Designing a nanobody against ribosomal protein S20

A tyrosine stood out from a helical face of our target, ribosomal protein S20 from an unclassified Microvirus, offering an aromatic ring amid aliphatic side chains and lysines.

The target sequence: MRNNIKKTKLNSVNKQKITIFVSQKQKQMIQNNNINHKKLIRAKQLVTQVYKQIIQLQLKGLPTNNTLLTKLNNALRLETHYQKYSLIPKY

The starting nanobody: QVQLQESGGGLVQAGGSLRLSCAASGRTSGLIGMGWFRQAPGKEREFVTAIILRDGSTNYADSVKGRFTISRDNAKNTAYLQMNSLKPEDTAVYYCAGPIINRGRPLPPTRYWGQGTQVTVSS

In silico complex, binder last:
């Protein structure tokens, strides 16, 4: 009887440790996804701002300089990266 | 090459409205935006408005804010300019433009401008 009670309590403690570990891993995954989501939004905003500058230059018939093209390429690269590592609701 | 076809210009009384259209066809890959600039006789061309095709963000010249609205129909590769509360100083040739960046290289501006449509606002 006593050994069966100890064995049952040890199995319950192991299940609790597994549940706590799974909950901590879920919490870490949610936190990482939130960080990636914020970075994705910032990357999209930067792409939009650079596009606005390029469009205004082109509508005025002015050349696009290499600094703007570099900013665009970096922002697009960041957007592609964080789109892959972000769980964004479609809304 | 990309082709832009403008329509909707005409003569209208002050306070009236017009709607311009710009349809893009041909090689539209790399198209990042659509917009209008205008040029009145004896004046330099002036930016009016643009829309970014990927997210619908808009930008307006101060002189048209609150009166003009740009929109898009991606299925038709078409942008629209609703012009309300028109004034004689809005009289100009309106040119559609569709800026293109292909693999990090912008096309020359004349490769993505339309032919222009006359808007005349009488008092």
């Amino acid at each position: 009887m006593r050994n069966n009670i100890k064995k049952t309590k040890l199995n319950s403690v192991n299940k609790q440790k597994i549940t706590i570990f799974v909950s901590q891993k879920q919490k870490q995954m949610i936190q990482n996804n939130n960080i990636n989501h914020k970075k994705l939004i910032r990357a999209k905003q930067l792409v939009t701002q650079v596009y606005k500058q390029i469009i205004q230059l082109q509508l005025k018939g002015l050349p696009t300089n290499n600094t703007l093209l570099t900013k665009l390429n970096n922002a697009l690269r960041l957007e592609t990266h964080y789109q892959k590592y972000s769980l964004i609701p479609k809304y | 090459q990309v082709q832009l076809q403008e329509s909707g210009g005409g003569l209208v009384q002050a306070g009236g409205s017009l709607r311009l259209s710009c349809a893009a066809s041909g090689r539209t890959s790399g198209l990042i935006g659509m917009g209008w600039f205008r040029q009145a006789p004896g004046k330099e061309r002036e930016f009016v408005t643009a829309i970014i095709l990927r997210d619908g963000s808009t930008n307006y010249a101060d002189s048209v804010k609150g009166r003009f609205t740009i929109s898009r129909d991606n299925a038709k590769n078409t942008a629209y300019l609703q012009m309300n509360s028109l004034k004689p100083e809005d009289t100009a040739v309106y040119y559609c433009a569709g800026p293109i960046i292909n693999r990090g290289r912008p096309l020359p501006p004349t490769r993505y401008w339309g032919q222009g449509t006359q808007v005349t606002v009488s008092s």

Numbering ran sequentially along each chain, without an antibody scheme. All structures and outcomes here were computed rather than measured, each effect coming from a comparison of predicted interfaces.

That tyrosine, target Tyr51, initially met Ile32 of the binder's CDR1 loop and Ile52 and Arg54 of CDR2. CDR3 lay against target Ile54, Ile55 and Gln58, and the framework reached the end of the helix. Each variant was built on the current lead, the best design up to that point.

Variant 1. We began with T58W in CDR2, where the threonine grazed target Lys52. The modelled interface deteriorated, and the mutation was dropped. No reliable pose emerged, so crowding by the bulky indole was only a guess.

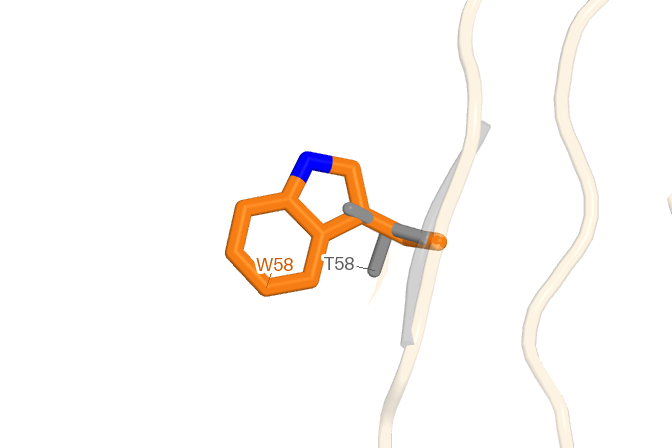
T58W is overlaid on the earlier pose, with the old side chain gray and the new one orange; target residues, blue in these close-ups, are too distant to appear. These views use one predicted model apiece and draw its polar contacts as dashes; the discussion ignores those that don't recur across predictions.

Variant 2. L53W replaced a CDR2 leucine that had no consistent contact with the target. This made the modelled interface deteriorate, so leucine stayed. The binder could not be placed confidently, and the contacts offered no explanation.

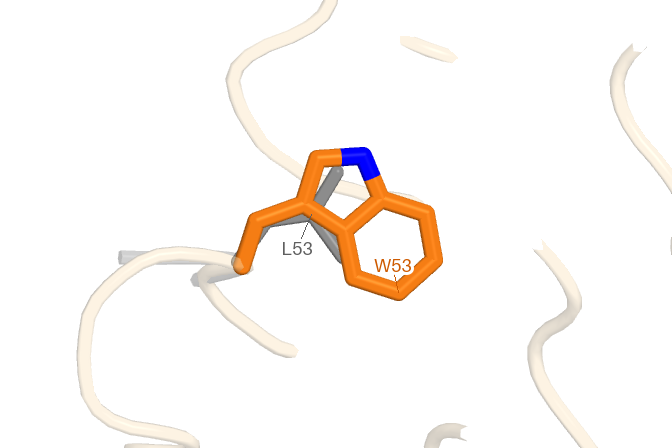
L53W is overlaid on the earlier pose, with no target residue near enough to draw.

Variant 3. S57N changed a CDR2 serine that only brushed target Thr48 and Lys52. The modelled interface improved, and this became the current lead. Asparagine rested against both residues, suggesting that its longer, still polar side chain closed a gap beside these polar neighbours.

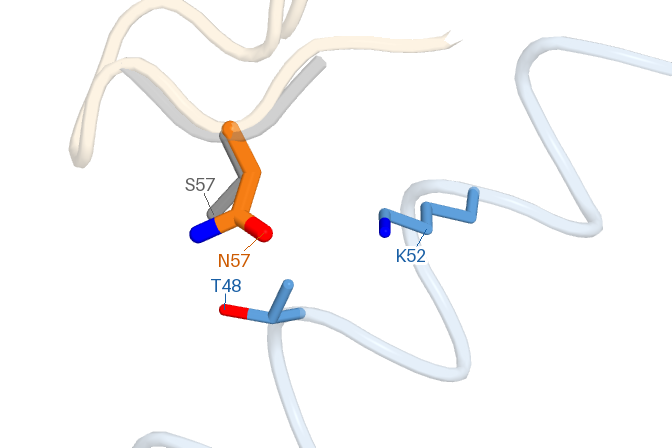
S57N is shown with target Thr48 and Lys52.

Variant 4. Next came R54H/I101P. Binder Arg54 lay against target Val47 and Tyr51 and formed a salt bridge with Glu79, though near the like charge of Lys44; Ile101 in CDR3 touched target Ile54. The modelled interface deteriorated sharply, and both mutations were discarded. There was no dependable pose. Histidine may have lost the salt bridge, or proline may have distorted CDR3, but their effects could not be separated.

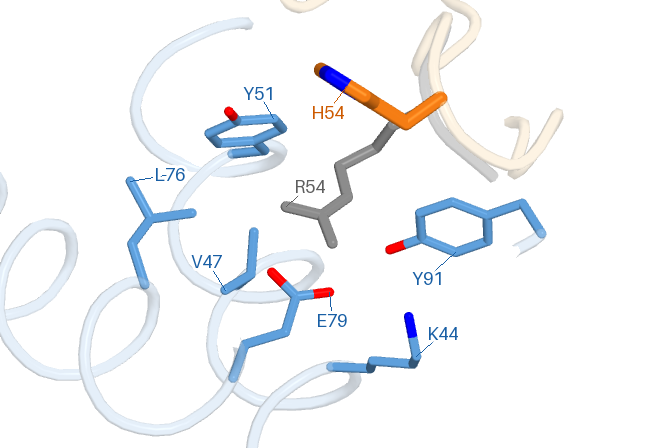
R54H is overlaid on the earlier pose among target Lys44, Val47, Tyr51 and Glu79.

Variant 5. T110S removed a methyl group from a CDR3 residue with no stable target contact. The modelled interface deteriorated, so threonine remained. The pose was uncertain, and the contacts did not reveal why.

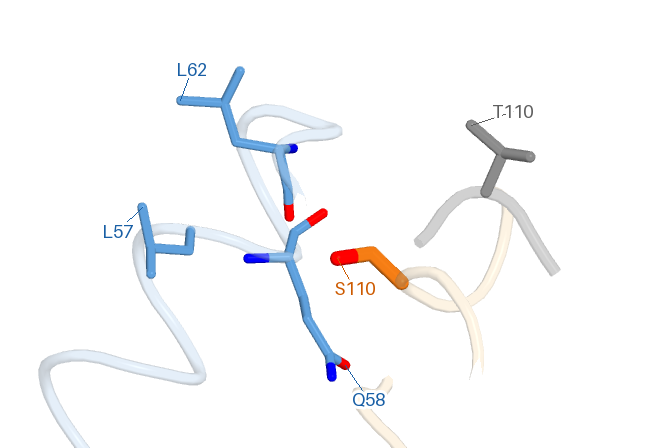
T110S is overlaid on the earlier pose near target Leu57, Gln58 and Leu62.

Variant 6. N102D put a negative charge on a CDR3 position that was not then engaging the target. With it the modelled interface deteriorated, and the current lead stood. Aspartate found no partner either, while framework Phe47 lost contact with target Gln56, a change with no evident link to the mutation.

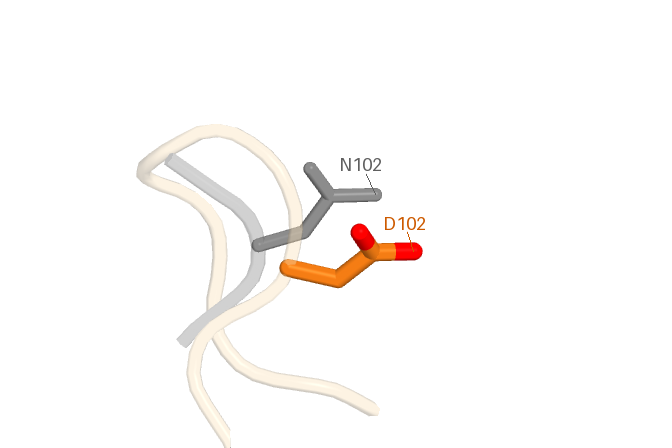
N102D is shown with no target residue in drawing range.

Variant 7. I32F altered the CDR1 isoleucine nestled against target Tyr51, Ile54 and Ile55. The modelled interface deteriorated greatly, and isoleucine was retained. No trustworthy pose was found. Phenylalanine kept the hydrophobic character, so its larger, flat ring was probably a poor fit for this patch.

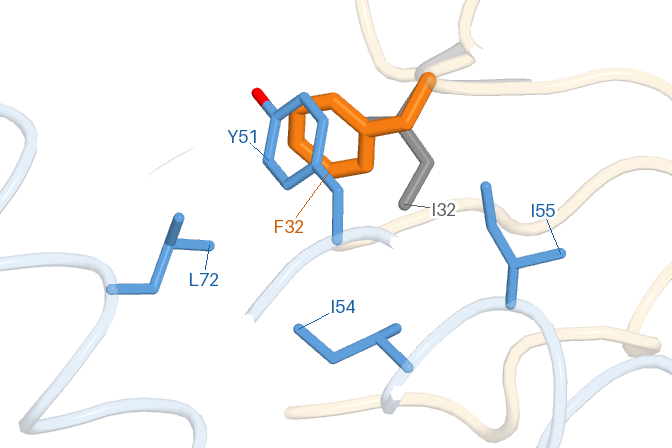
I32F is overlaid on the earlier pose beside target Tyr51, Ile54, Ile55 and Leu72.

Variant 8. Y112I replaced the CDR3 tyrosine that leaned on target Gln58. Here the modelled interface deteriorated severely, so tyrosine stayed. Without a confident placement, we could only suppose that a shorter, branched side chain failed to replace the ring's broad surface.

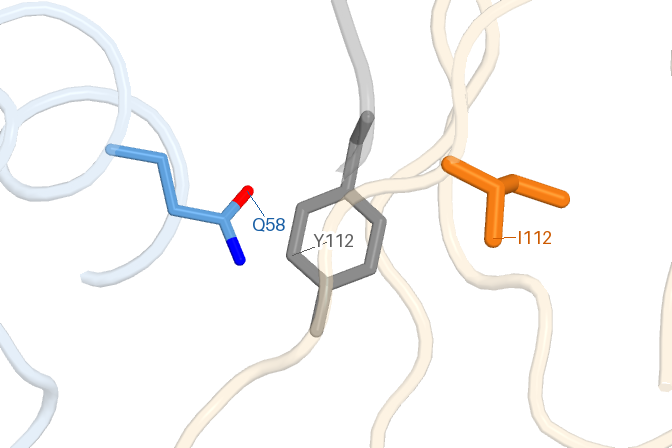
Y112I is shown with target Gln58.

Variant 9. P99F exchanged a CDR3 proline that touched target Ile55 and Gln58. The modelled interface improved, and the mutation was carried forward. Phenylalanine kept both contacts and reached target Leu59. Binder Arg103 gained hydrogen bonds to target Asn73 and contact with Leu76, although binder Phe47 left target Gln56. The ring may have covered more hydrophobic surface, while removing proline may have let the loop resettle.

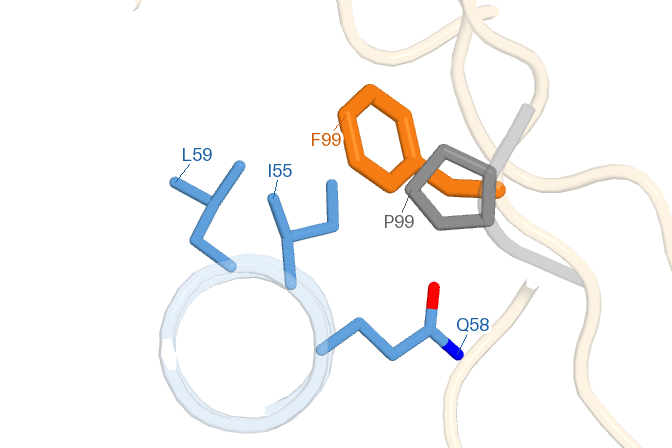
P99F is shown with target Ile55, Gln58 and Leu59.

Variant 10. L107F changed a CDR3 leucine whose backbone hydrogen-bonded to that of target Thr64. The modelled interface deteriorated, and leucine was kept. Phenylalanine merely skimmed target Pro63 and Thr64, without the bond, perhaps because accommodating the ring displaced the backbone.

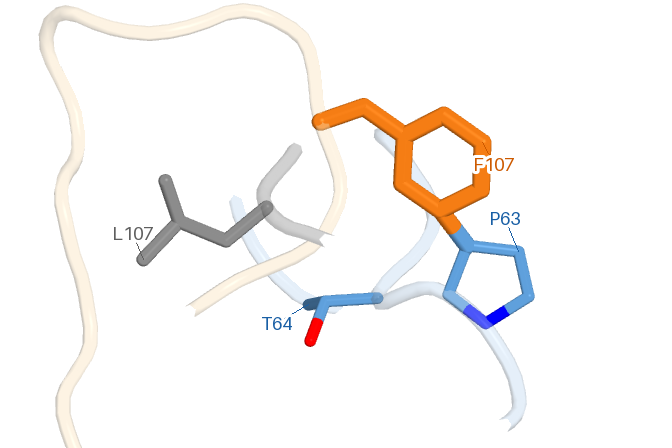
L107F is shown with target Pro63 and Thr64.

Variant 11. N59L/I100T involved two loops: Asn59 in CDR2 grazed target Gln56, and Ile100 in CDR3 made a backbone hydrogen bond to target Gln58. The modelled interface improved, and both mutations entered the current lead. The new leucine settled against target Lys52 and Ile55, and threonine preserved the backbone bond. Binder Thr58 gained a backbone hydrogen bond to target Lys52. Meanwhile, binder Phe99 lost target Gln58 and Leu59, and binder Arg103 lost its backbone bond to target Asn73. Leucine plausibly suited the isoleucine and the lysine's hydrocarbon stem, but neither mutation was tested alone.

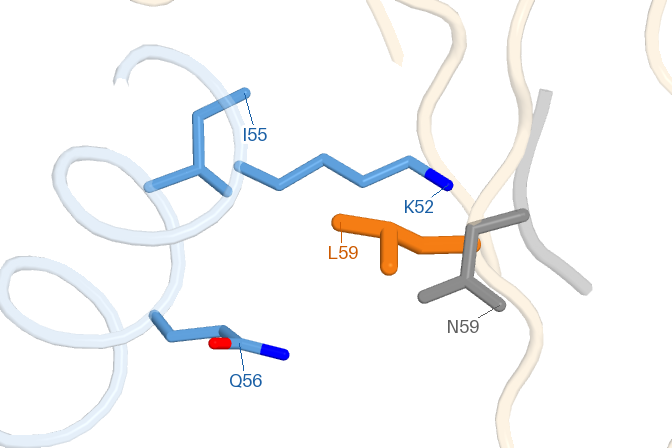
N59L is shown with target Lys52, Ile55 and Gln56.

Variant 12. N102D returned in a new setting, since binder Asn102 now made backbone hydrogen bonds with target Thr64. The modelled interface was essentially unchanged, and the mutation was not adopted. Aspartate kept some of that bonding, though not the backbone-to-backbone link. Its effect apparently depended on the surrounding design.

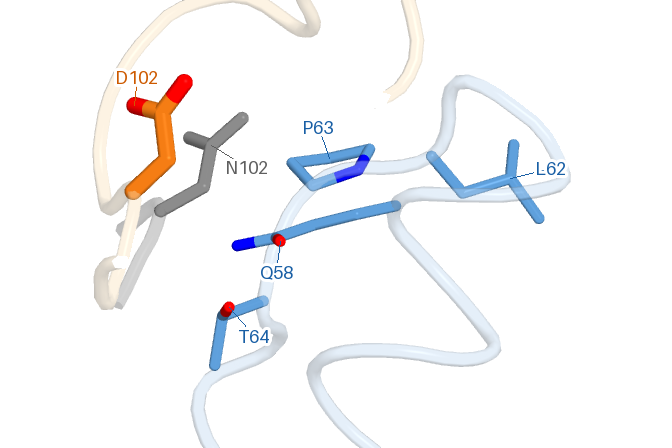
N102D is shown with target Gln58, Leu62, Pro63 and Thr64.

Variant 13. R54N/R103F replaced two binder arginines: Arg54, spanning target Val47, Tyr51 and Glu79, and Arg103 in CDR3, resting on target Leu69. The modelled interface deteriorated, so both arginines stayed. Asparagine retained Tyr51 and hydrogen-bonded to target Thr48, but gave up Val47 and the salt bridge; phenylalanine still touched Leu69. Binder Thr58 lost its bond to target Lys52, while CDR3 gained contacts with target Gln58 and Leu59. Losing Arg54's reach and charge was a plausible cause, consistent with variant 4, though never isolated.

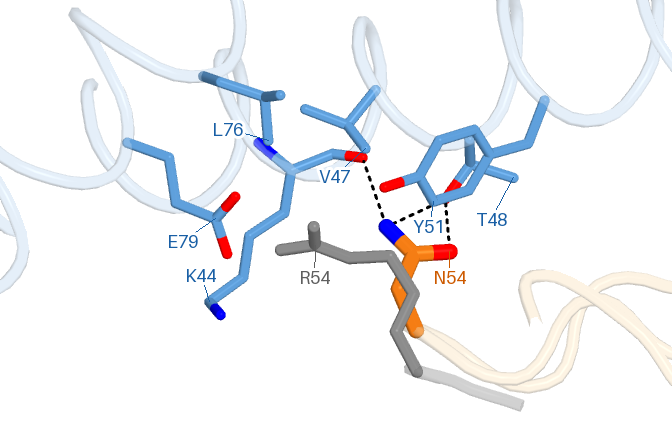
R54N is shown with target Lys44, Val47, Thr48, Tyr51 and Glu79.

Variant 14. I32S put a small polar residue where CDR1 met target Tyr51, Ile54 and Ile55. The modelled interface deteriorated steeply, and the mutation was rejected. Serine scarcely reached Tyr51. Other binder residues gained contacts, but Phe99 lost target Ile55 and Thr58 lost its bond to target Lys52. Together with I32F, this suggested that the patch needed a hydrophobic side chain of about isoleucine's size and shape.

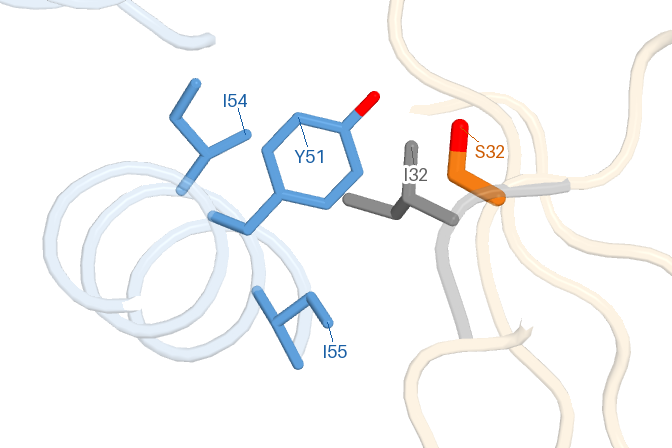
I32S is shown with target Tyr51, Ile54 and Ile55.

Variant 15. L53W/L107R changed leucines in CDR2 and CDR3, neither in sustained contact with the target at this stage. The modelled interface held about level, and the current lead remained. Neither replacement engaged the target, which may explain the tolerance, though not the earlier setback with L53W alone.

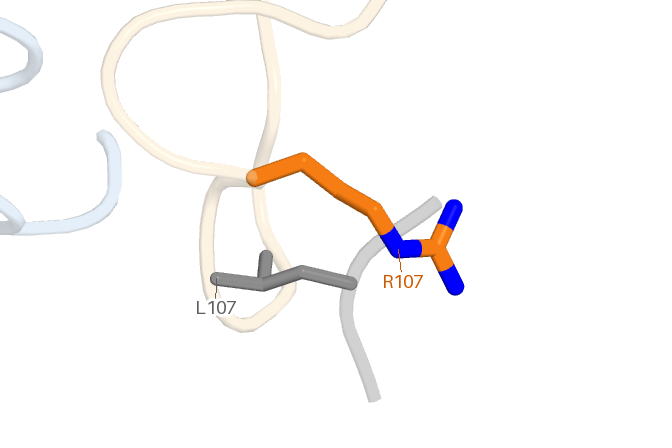
L107R is shown with the old binder overlaid on the new pose and no target residue close enough to draw.

Variant 16. I101W enlarged a CDR3 residue lying against target Ile54 and Thr64. The modelled interface deteriorated heavily, so isoleucine stayed. Tryptophan kept those neighbours and added target Leu69 and Leu72, and binder Phe99 regained target Leu59, but binder Thr58 lost its bond to target Lys52. Despite its extra contacts, the indole may have disturbed the fit elsewhere.

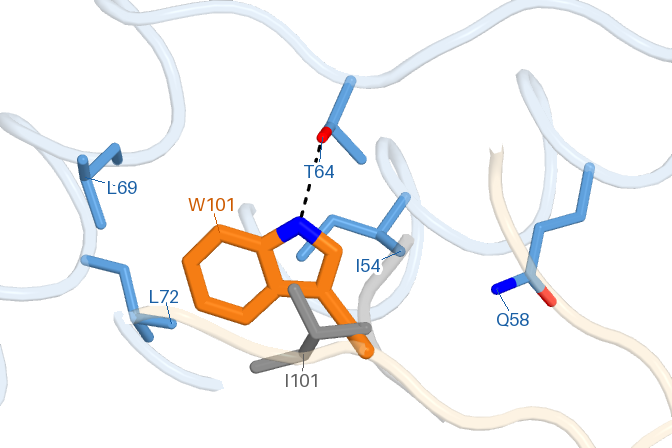
I101W is shown with target Ile54, Gln58, Thr64, Leu69 and Leu72.

Variant 17. G30S/N102G changed a CDR1 glycine with no regular target partner and the CDR3 asparagine bonded to target Thr64. Little changed in the quality of the modelled interface, and neither mutation was kept. Serine stayed unengaged, and the new glycine only brushed target Gln58 and Thr64, hinting that the lost hydrogen bonds had contributed little.

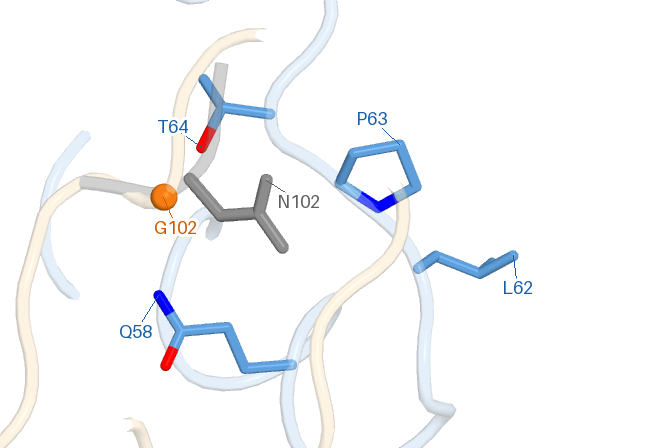
N102G is shown with target Gln58, Leu62, Pro63 and Thr64.

Variant 18. D55E/T100V altered Asp55 in CDR2, which touched and hydrogen-bonded to target Thr48, and Thr100 in CDR3, with its backbone bond to target Gln58. The modelled interface deteriorated sharply, and both mutations were dropped. The pose shifted: glutamate only grazed Thr48, and valine had no lasting contact. Binder Asn57 and Thr58 released target Lys52, although binder Phe99 regained target Leu59. Since position 100 had accepted both isoleucine and threonine, glutamate's extra length was the likelier cause, but this remained unproven.

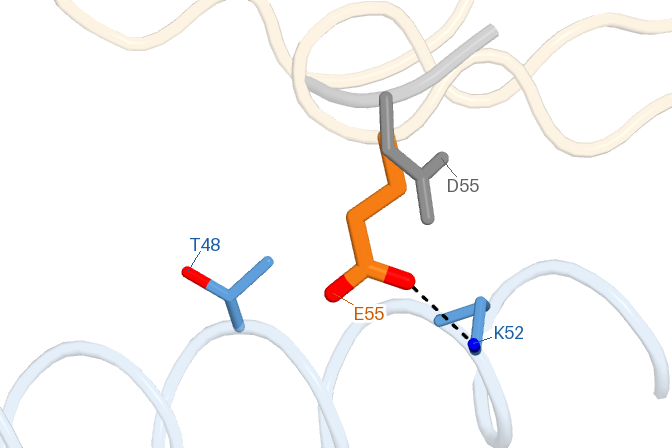
D55E is shown with target Thr48 and Lys52, the old binder overlaid on the new pose.

The best design overall was variant 11, carrying S57N/N59L/P99F/I100T. Its modelled interface had improved greatly over the start, and the prediction was moderately confident.

Its sequence: QVQLQESGGGLVQAGGSLRLSCAASGRTSGLIGMGWFRQAPGKEREFVTAIILRDGNTLYADSVKGRFTISRDNAKNTAYLQMNSLKPEDTAVYYCAGFTINRGRPLPPTRYWGQGTQVTVSS

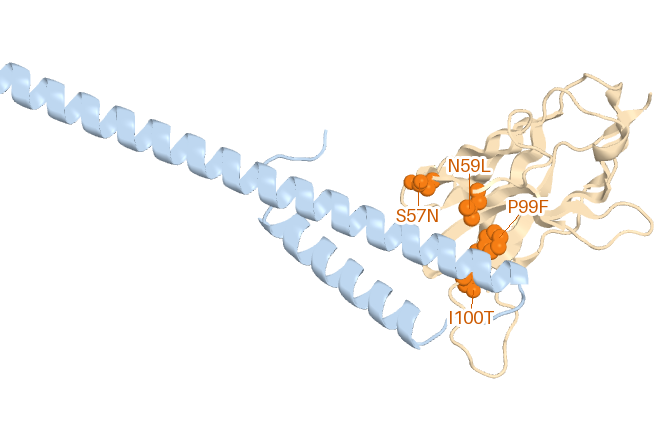
The final complex is shown with the target pale blue, the binder pale orange and the side chains that differ from the start as orange spheres.

So what did this target want? The predictions favored hydrophobic cover for target Tyr51, Ile54 and Ile55, supplied by binder isoleucines at 32, 52 and 101, leucine at 59 and phenylalanine at 99. Beside that patch they favored polar CDR2 residues of suitable reach: a long, positive Arg54 for target Glu79, a short Asp55 for target Thr48, and Asn57 with a backbone bond from Thr58 for target Lys52. Near target Gln58, they favored keeping the binder's aromatic Tyr112 and the backbone bond at position 100.

The predictions argued against phenylalanine or serine at binder position 32, tryptophan at 58 or 101, and phenylalanine at 107. Replacing Arg54 or Asp55 also looked risky, though that evidence came only from paired mutations. Mutations without a target contact brought no predicted gain, and added bulk was best avoided where an isoleucine already fitted.